Researcher: What is the target, and where does the binder sit?

Modeller: It is a CoA-binding domain-containing protein from the Bacteroidota/Chlorobiota group. The site is a largely hydrophobic helix near its C-terminus, with neighbouring loops. All structures and changes in binding here are computed, not measured.

Researcher: The target sequence is: MNSYKEKVDAFLNCKSIAVTGVSRKAGTAVGNPIYQKFKSAGYNVYPVNPKAEIVEGDKCYHNLKSISPKVEAVMICTNPKDSLEVVKECKELGIEKVWFHNTMGSGSYSEDAAEFCRQNGIAAIESGCPMMHISPDFGHKCIHFVLNFFGKLKN

The starting minibinder, of 64 residues, is: DDREEIITLMFLIIEAYMNGDEESLRFYARELREIVYRTGDEPYDLVLEFADEMEYEFEKKYLN

Computed backbone of the complex, before any changes:
């Protein structure tokens, strides 16, 4: 089973993760604090933005294929219209775990991208945020409570 | 319809908490309580507790 919890556990057991949807400007994109949370938690984490060279003081990669060796999982924080292109690149590279950020707004979830994942053997987490699970602050504990109480943490 | 409004208000309260915005937090907490009392639905007692806890934690973090 399981589903949501099992997918989250499997994702967080990966050692290398790419985070898409990061920004050159600190404080403007949800991807940046998520990238920093993974980094501080000891992951091999790689920020991805096709138009940036440096994010949060670190080398930024323009696409998933430029990361070597390939990452085990992808945290998707891009605009939902871009999520399908990201998961298509995942399929090309054999990356089989993705997480669509999706908490207090539309986030990065796209039905087309999620359907692509289902059709192509990519395990997709369609809701929530890693910051609800990795040493969460009070705000993310509250987000987790609301999403869980109203049955929004499904797959 | 009340369910979605409750969810929206709960997220607005969380956002106000994270931003240190007391005026918005108090306003949305009052609006949330008014909807819950209007519905009279017992399963929403946890939503009233949520509102109380958010105001308490706001005071603890941001106010002396």
């Amino acid at each position: 089973m399981n589903s949501y919890k099992e997918k989250v556990d499997a994702f967080l057991n990966c050692k290398s993760i790419a985070v898409t949807g990061v920004s050159r400007k600190a404080g403007t994109a949800v991807g940046n604090p998520i990238y920093q949370k993974f980094k501080s938690a000891g992951y091999n984490v790689y920020p991805v933005n096709p138009k940036a060279e440096i994010v949060e003081g670190d080398k930024c990669y323009h696409n998933l294929k430029s990361i070597s060796p390939k990452v085990e999982a992808v945290m998707i924080c891009t605009n939902p219209k871009d999520s399908l292109e990201v998961v298509k690149e995942c399929k090309e590279l054999g990356i089989e775990k993705v997480w669509f950020h999706n908490t207090m707004g539309s986030g990065s979830y796209s039905e087309d991208a999620a359907e692509f994942c289902r059709q192509n053997g990519i395990a997709a987490i369609e809701s929530g945020c890693p910051m609800m699970h990795i040493s969460p602050d009070f705000g993310h504990k509250c987000i987790h409570f609301v999403l869980n109480f109203f049955g929004k943490l499904k797959n | 319809d009340d369910r979605e409004e409750i969810i929206t208000l709960m997220f607005l309260i969380i956002e106000a908490y994270m931003n240190g915005d007391e005026e918005s937090l108090r306003f949305y907490a009052r609006e949330l309580r008014e909807i819950v009392y209007r519905t009279g639905d017992e399963p929403y007692d946890l939503v009233l507790e949520f509102a109380d806890e958010m105001e308490y934690e706001f005071e603890k973090k941001y106010l002396n």

Does Arg3Met, in the binder's first helix, reduce binding?

Modeller: Yes, predicted binding falls sharply. Arg3 lies against target Phe150 and hydrogen-bonds to its backbone, near the like-charged Lys152. With methionine, the binder cannot be placed reliably, so the cause is unclear. The start remains our baseline, the best design so far.

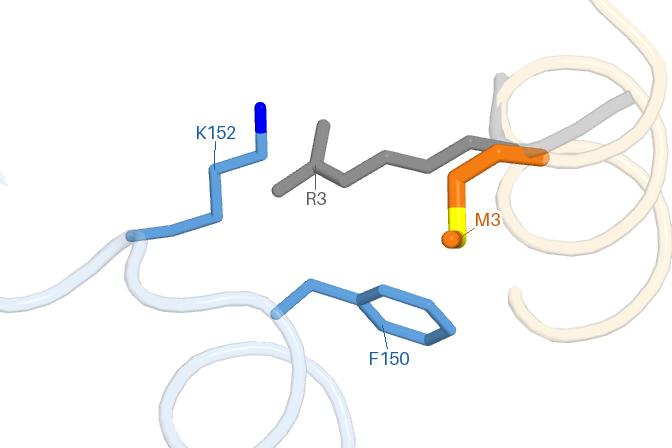
Arg3Met beside target Phe150 and Lys152, with the old side chain gray, the new one orange and target residues blue. Throughout, dashed lines are the polar contacts of just the one model drawn; the text counts only contacts that most of the models share.

Researcher: If you tried Ile7Arg and Ile14Asp together in that helix, what would you anticipate?

Modeller: A steep decline in predicted binding. Ile7 rests on target Phe150, and Ile14 on Cys142 and Ile143, whereas the variant finds no dependable placement. Burying charges probably costs too much, though neither replacement can be blamed alone.

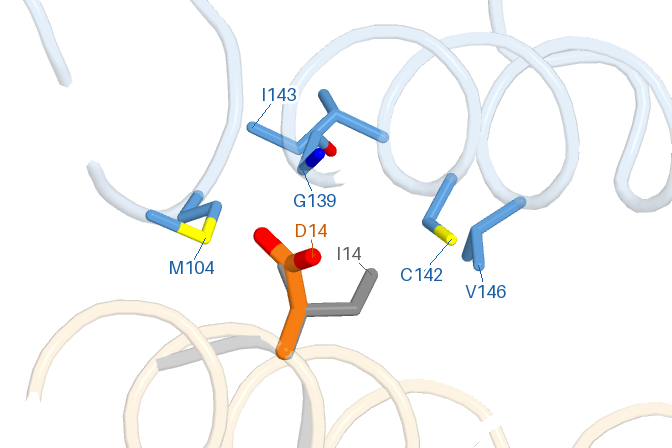
Ile14Asp, laid onto the earlier design's pose, near target Cys142 and Ile143.

Researcher: If Ile7Met were the only difference from the baseline, would binding remain the same?

Modeller: No, it is predicted to increase. Methionine keeps target Phe150 and also reaches Lys152, although binder Tyr44 loses Phe150. A longer, flexible, nonpolar chain seems to suit the end of the target helix. This design becomes the baseline.

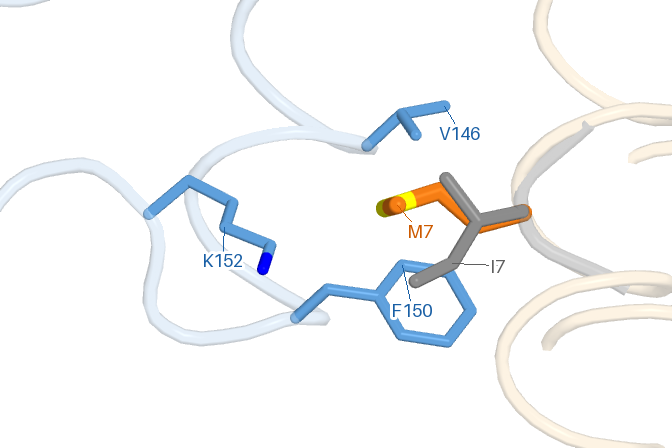
Ile7Met with target Val146, Phe150 and Lys152.

Researcher: Does Phe11Ala, a turn further along, reduce binding?

Modeller: Yes, greatly, in the prediction. The ring spans target Met104, Val146 and Leu147, while alanine reaches only Met104. That probably leaves a hydrophobic gap, and a new contact between binder Phe50 and target Cys142 does not compensate.

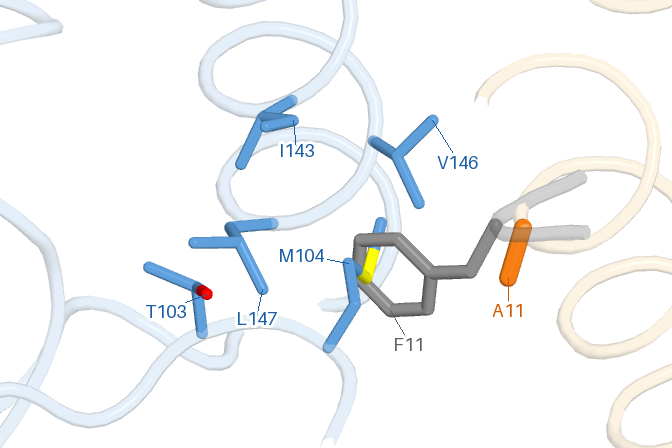
Phe11Ala facing target Met104, Val146 and Leu147.

Researcher: What would you anticipate from Glu15Arg in the first helix with Leu46Arg in the third?

Modeller: An improvement in predicted binding. Glu15 has no lasting contact, while Arg15 grazes target Met104. Binder position 46 shifts from target Phe149 to Phe145, perhaps laying arginine's long chain against the ring. Their contributions cannot be separated, and both join the baseline.

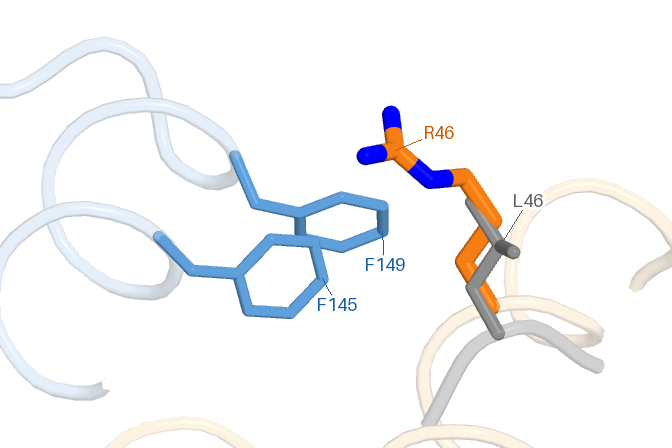
Leu46Arg with target Phe145 and Phe149.

Researcher: With Arg3Pro as the only difference, would binding stay the same?

Modeller: Yes, about the same, as modelled. Proline gives up the hydrogen bond and only brushes target Phe150. Those contacts look dispensable in this baseline, which leaves the methionine result unexplained. Arg3 stays.

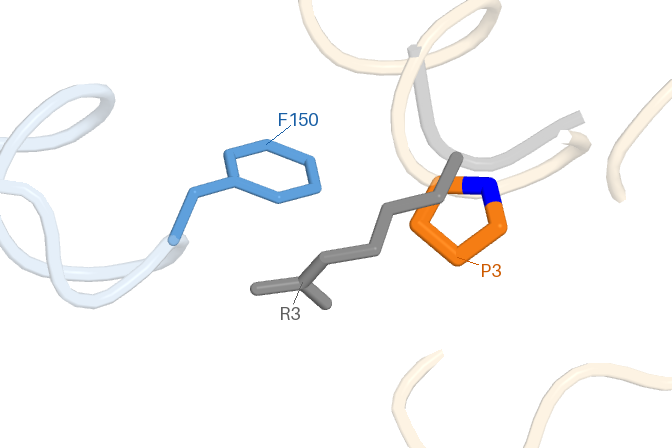
Arg3Pro beside target Phe150.

Researcher: Does the neighbouring Glu4Asp reduce binding?

Modeller: No, predicted binding holds. Glu4 only skims target Lys152, and the shorter aspartate has no persistent contact, so there is apparently little to lose. The baseline is unchanged.

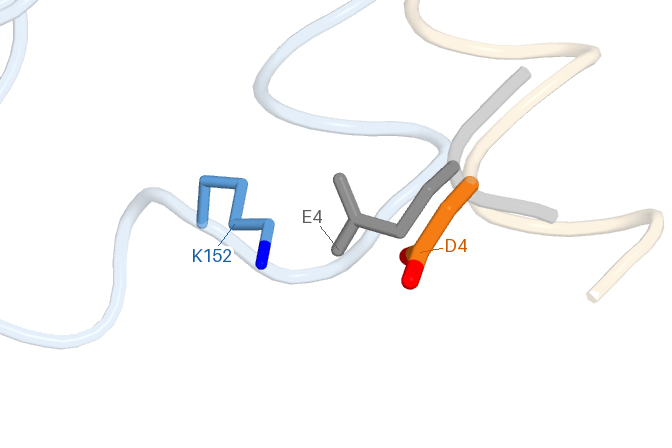
Glu4Asp near target Lys152.

Researcher: If you tried Met7Leu with Ile14Trp, what would you expect?

Modeller: A large decline in computed binding. Leu7 keeps target Phe150 but trades Lys152 for Met104. Trp14 keeps target Ile143 and hydrogen-bonds to the Gly139 backbone, but loses Met104 and Cys142. Binder Phe11 also comes off target Val146 and Leu147. The bulky indole may wedge the surfaces apart, though its effect is not isolated.

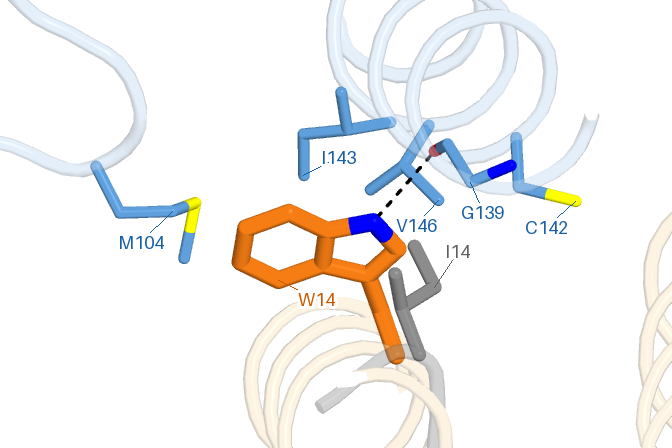
Ile14Trp among target Met104, Gly139, Cys142 and Ile143.

Researcher: Would binding remain the same with only Arg3Lys?

Modeller: Yes, the prediction hardly moves. Lysine keeps the positive charge and still lies against target Phe150, without the backbone hydrogen bond. Again that bond seems optional, and the baseline stands.

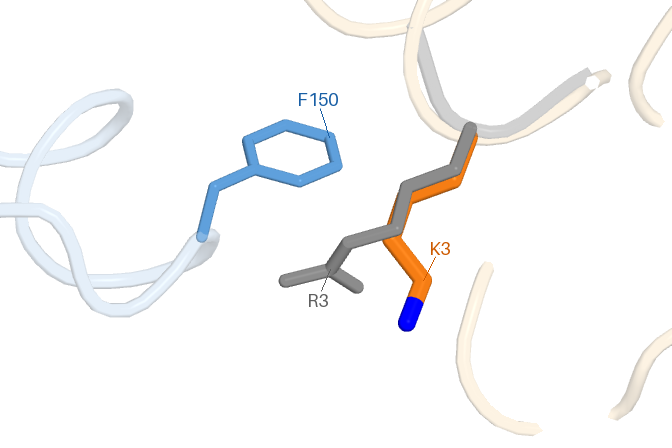
Arg3Lys beside target Phe150.

Researcher: Does Tyr17Leu, late in the first helix, reduce binding?

Modeller: Yes, it lowers predicted binding. Both side chains meet target Phe138, but binder Glu53 loses its contact with that residue. A broad aromatic ring may support Phe138 better than a branched chain does. Tyr17 stays.

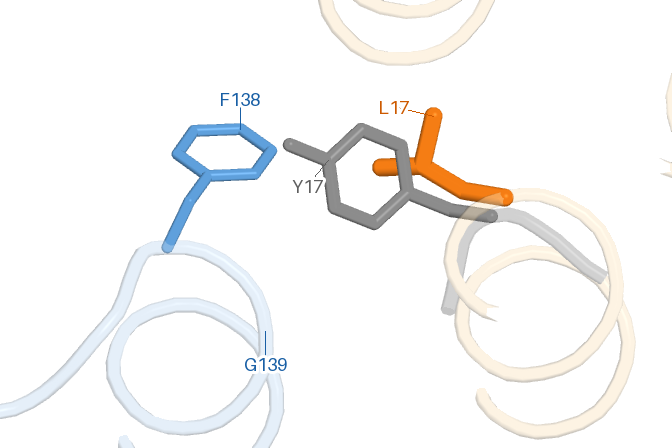
Tyr17Leu with target Phe138 and Gly139.

Researcher: What outcome would you anticipate for Phe50Gln, in the third helix?

Modeller: Better predicted binding. Phe50 touches target Phe145 and Val146, and glutamine keeps only Phe145. Binder Tyr44 regains target Phe150, while binder Met10 loses Phe145 and Phe150. The helices may settle differently around a slimmer side chain, but the contacts do not clearly explain the gain. Gln50 enters the baseline.

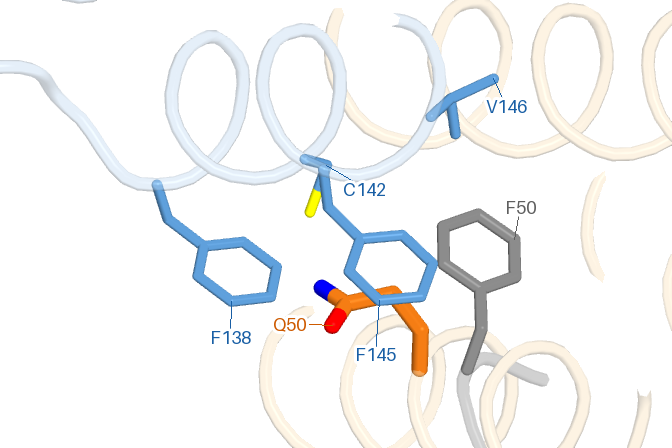
Phe50Gln near target Phe145 and Val146.

Researcher: If Arg3Pro were the only difference from this new baseline, would binding remain the same?

Modeller: Yes, it is expected to. Arg3 now rests on target Phe150 without a hydrogen bond, and proline makes only glancing contact. Proline is often tolerated in a helix's first turn, which may apply here. It is not carried forward.

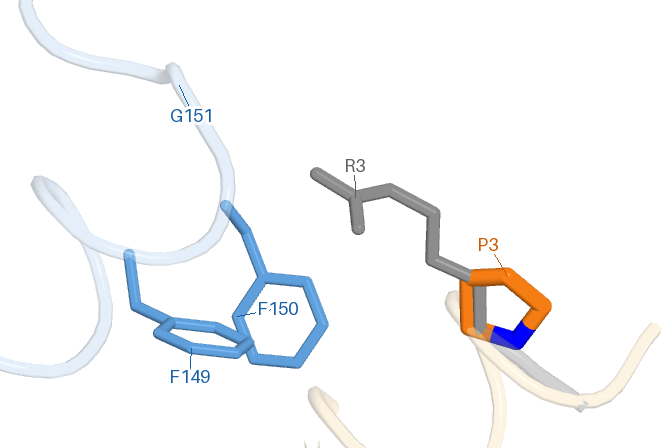
Arg3Pro with target Phe149, Phe150 and Gly151.

Researcher: Does Met10Glu, in the first helix, reduce binding?

Modeller: Yes, predicted binding drops steeply. Met10 sits on target Val146, and with glutamate no reliable complex emerges. A carboxylate there would probably shed its water without finding a polar partner. Met10 stays.

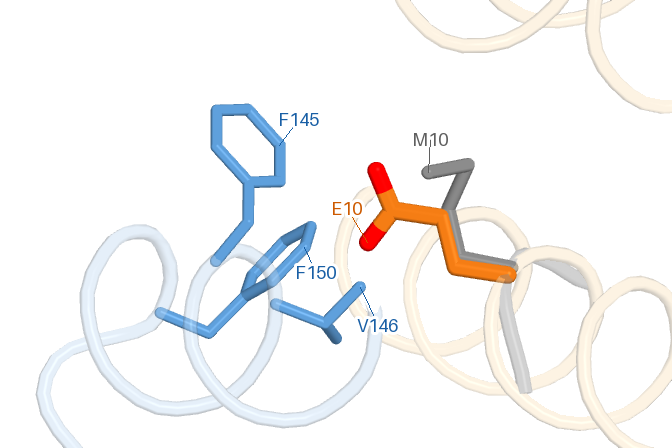
Met10Glu, laid onto the earlier design's pose, near target Phe145, Val146 and Phe150.

Researcher: If you tried Pro43Val, early in the third helix, what would you expect?

Modeller: Essentially no change in modelled binding. Valine settles against target Phe149, which proline only grazes, but binder Arg46 loses the contact it makes with that ring in the baseline. The two effects may cancel, and Pro43 is kept.

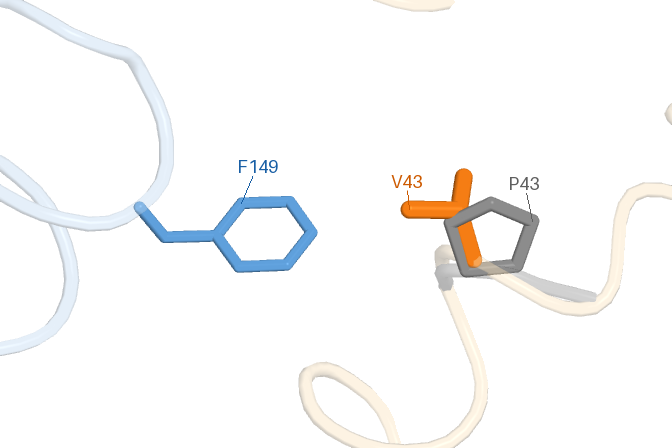
Pro43Val beside target Phe149.

Researcher: Would binding stay the same with Glu59Val alone, late in that helix?

Modeller: Yes, as computed. Neither side chain steadily engages the target. Binder Ile14 picks up target Val146 without evident benefit, so the baseline stands.

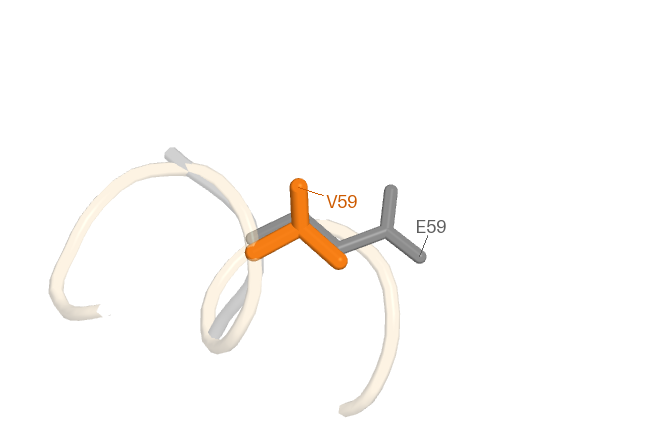
Glu59Val, with no target residue close enough to draw.

Researcher: Does Glu53Leu, also in the third helix, reduce binding?

Modeller: No, it holds in the prediction. Both residues lean on target Phe138, suggesting that this contact needs some carbon chain but no particular charge. Glu53 remains.

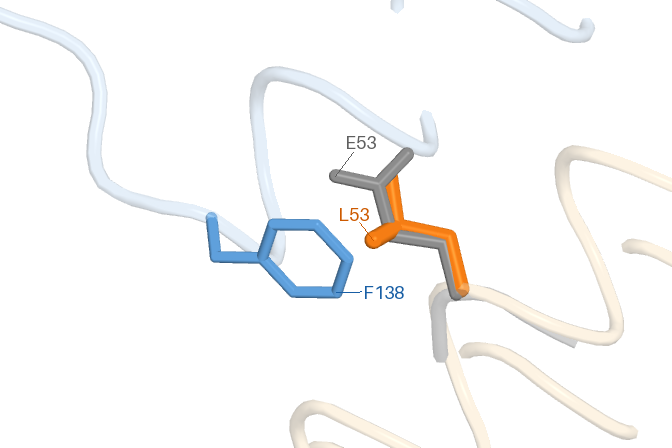
Glu53Leu beside target Phe138.

Researcher: What would you anticipate from Met7Val together with Phe11Ile?

Modeller: A decline in predicted binding. Val7 keeps target Phe150 but loses Lys152, and Ile11 keeps target Met104 but loses Val146 and Leu147. Binder Ile14 and Val47 gain target Val146 and Phe150 respectively, without making up the difference. Both replacements probably lack reach, though their shares are unknown, and neither is kept.

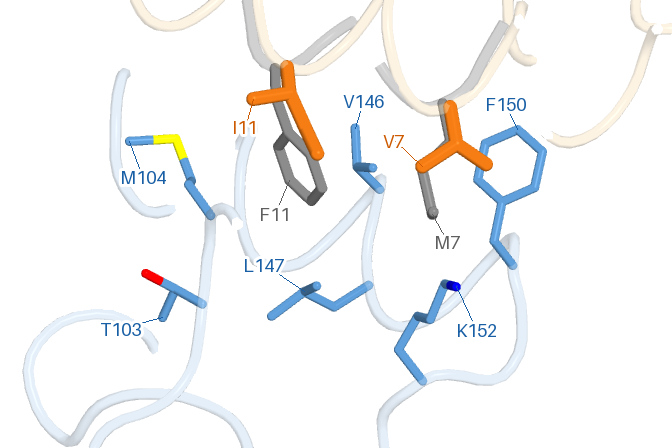
Phe11Ile and Met7Val with target Met104, Val146, Leu147, Phe150 and Lys152.

Researcher: If Leu12Lys, in the first helix, were the only difference, would binding remain the same?

Modeller: Yes, predicted binding is about level. Neither residue has a stable target contact, which probably explains why a charge is tolerated. Binder Arg15 settles onto target Met104, but the baseline is retained.

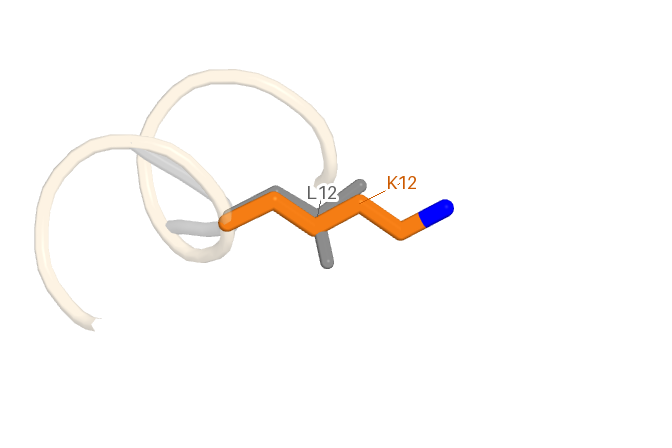
Leu12Lys, with no target residue near enough to show.

Researcher: Which design is best overall?

Modeller: The one carrying Ile7Met, Glu15Arg, Leu46Arg and Phe50Gln. Its predicted binding is far better than the start's, and its interface is modelled with confidence.

Its sequence is: DDREEIMTLMFLIIRAYMNGDEESLRFYARELREIVYRTGDEPYDRVLEQADEMEYEFEKKYLN

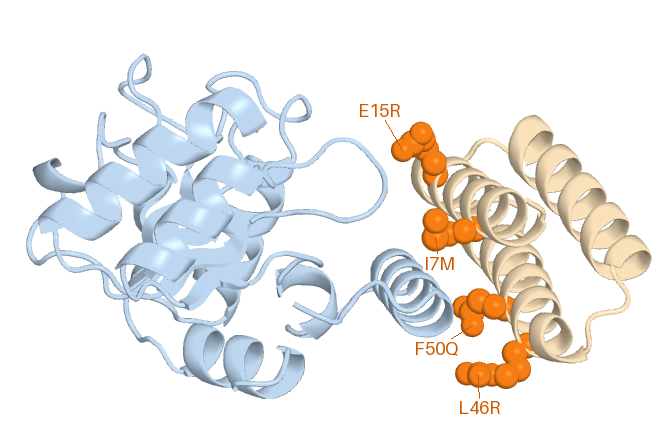
The whole final complex, with the target pale blue, the binder pale orange and side chains that differ from the start as orange spheres.

Researcher: What does this target want from a binder?

Modeller: The predictions favor a hydrophobic face on the binder's first helix. That means flexible Met7 against target Phe150 and Lys152, Met10 on Val146, and a large ring at position 11 spanning Met104, Val146 and Leu147. Medium-sized Ile14 covers target Cys142 and Ile143, and aromatic Tyr17 meets Phe138.

The binder's third helix can be more polar. Glutamine is favored over phenylalanine at position 50, beside target Phe145, and Arg46, introduced together with Arg15, lies on target Phe149. Binder positions 4, 12, 43, 53 and 59 tolerate the replacements tried, and position 3 accepts lysine or proline, though methionine fares badly in the starting design.

The predictions argue against putting charge into the hydrophobic face or shrinking the rings at binder positions 11 and 17. Less certainly, since the evidence comes from paired replacements, they also disfavor a shorter chain at position 7 and great bulk at position 14.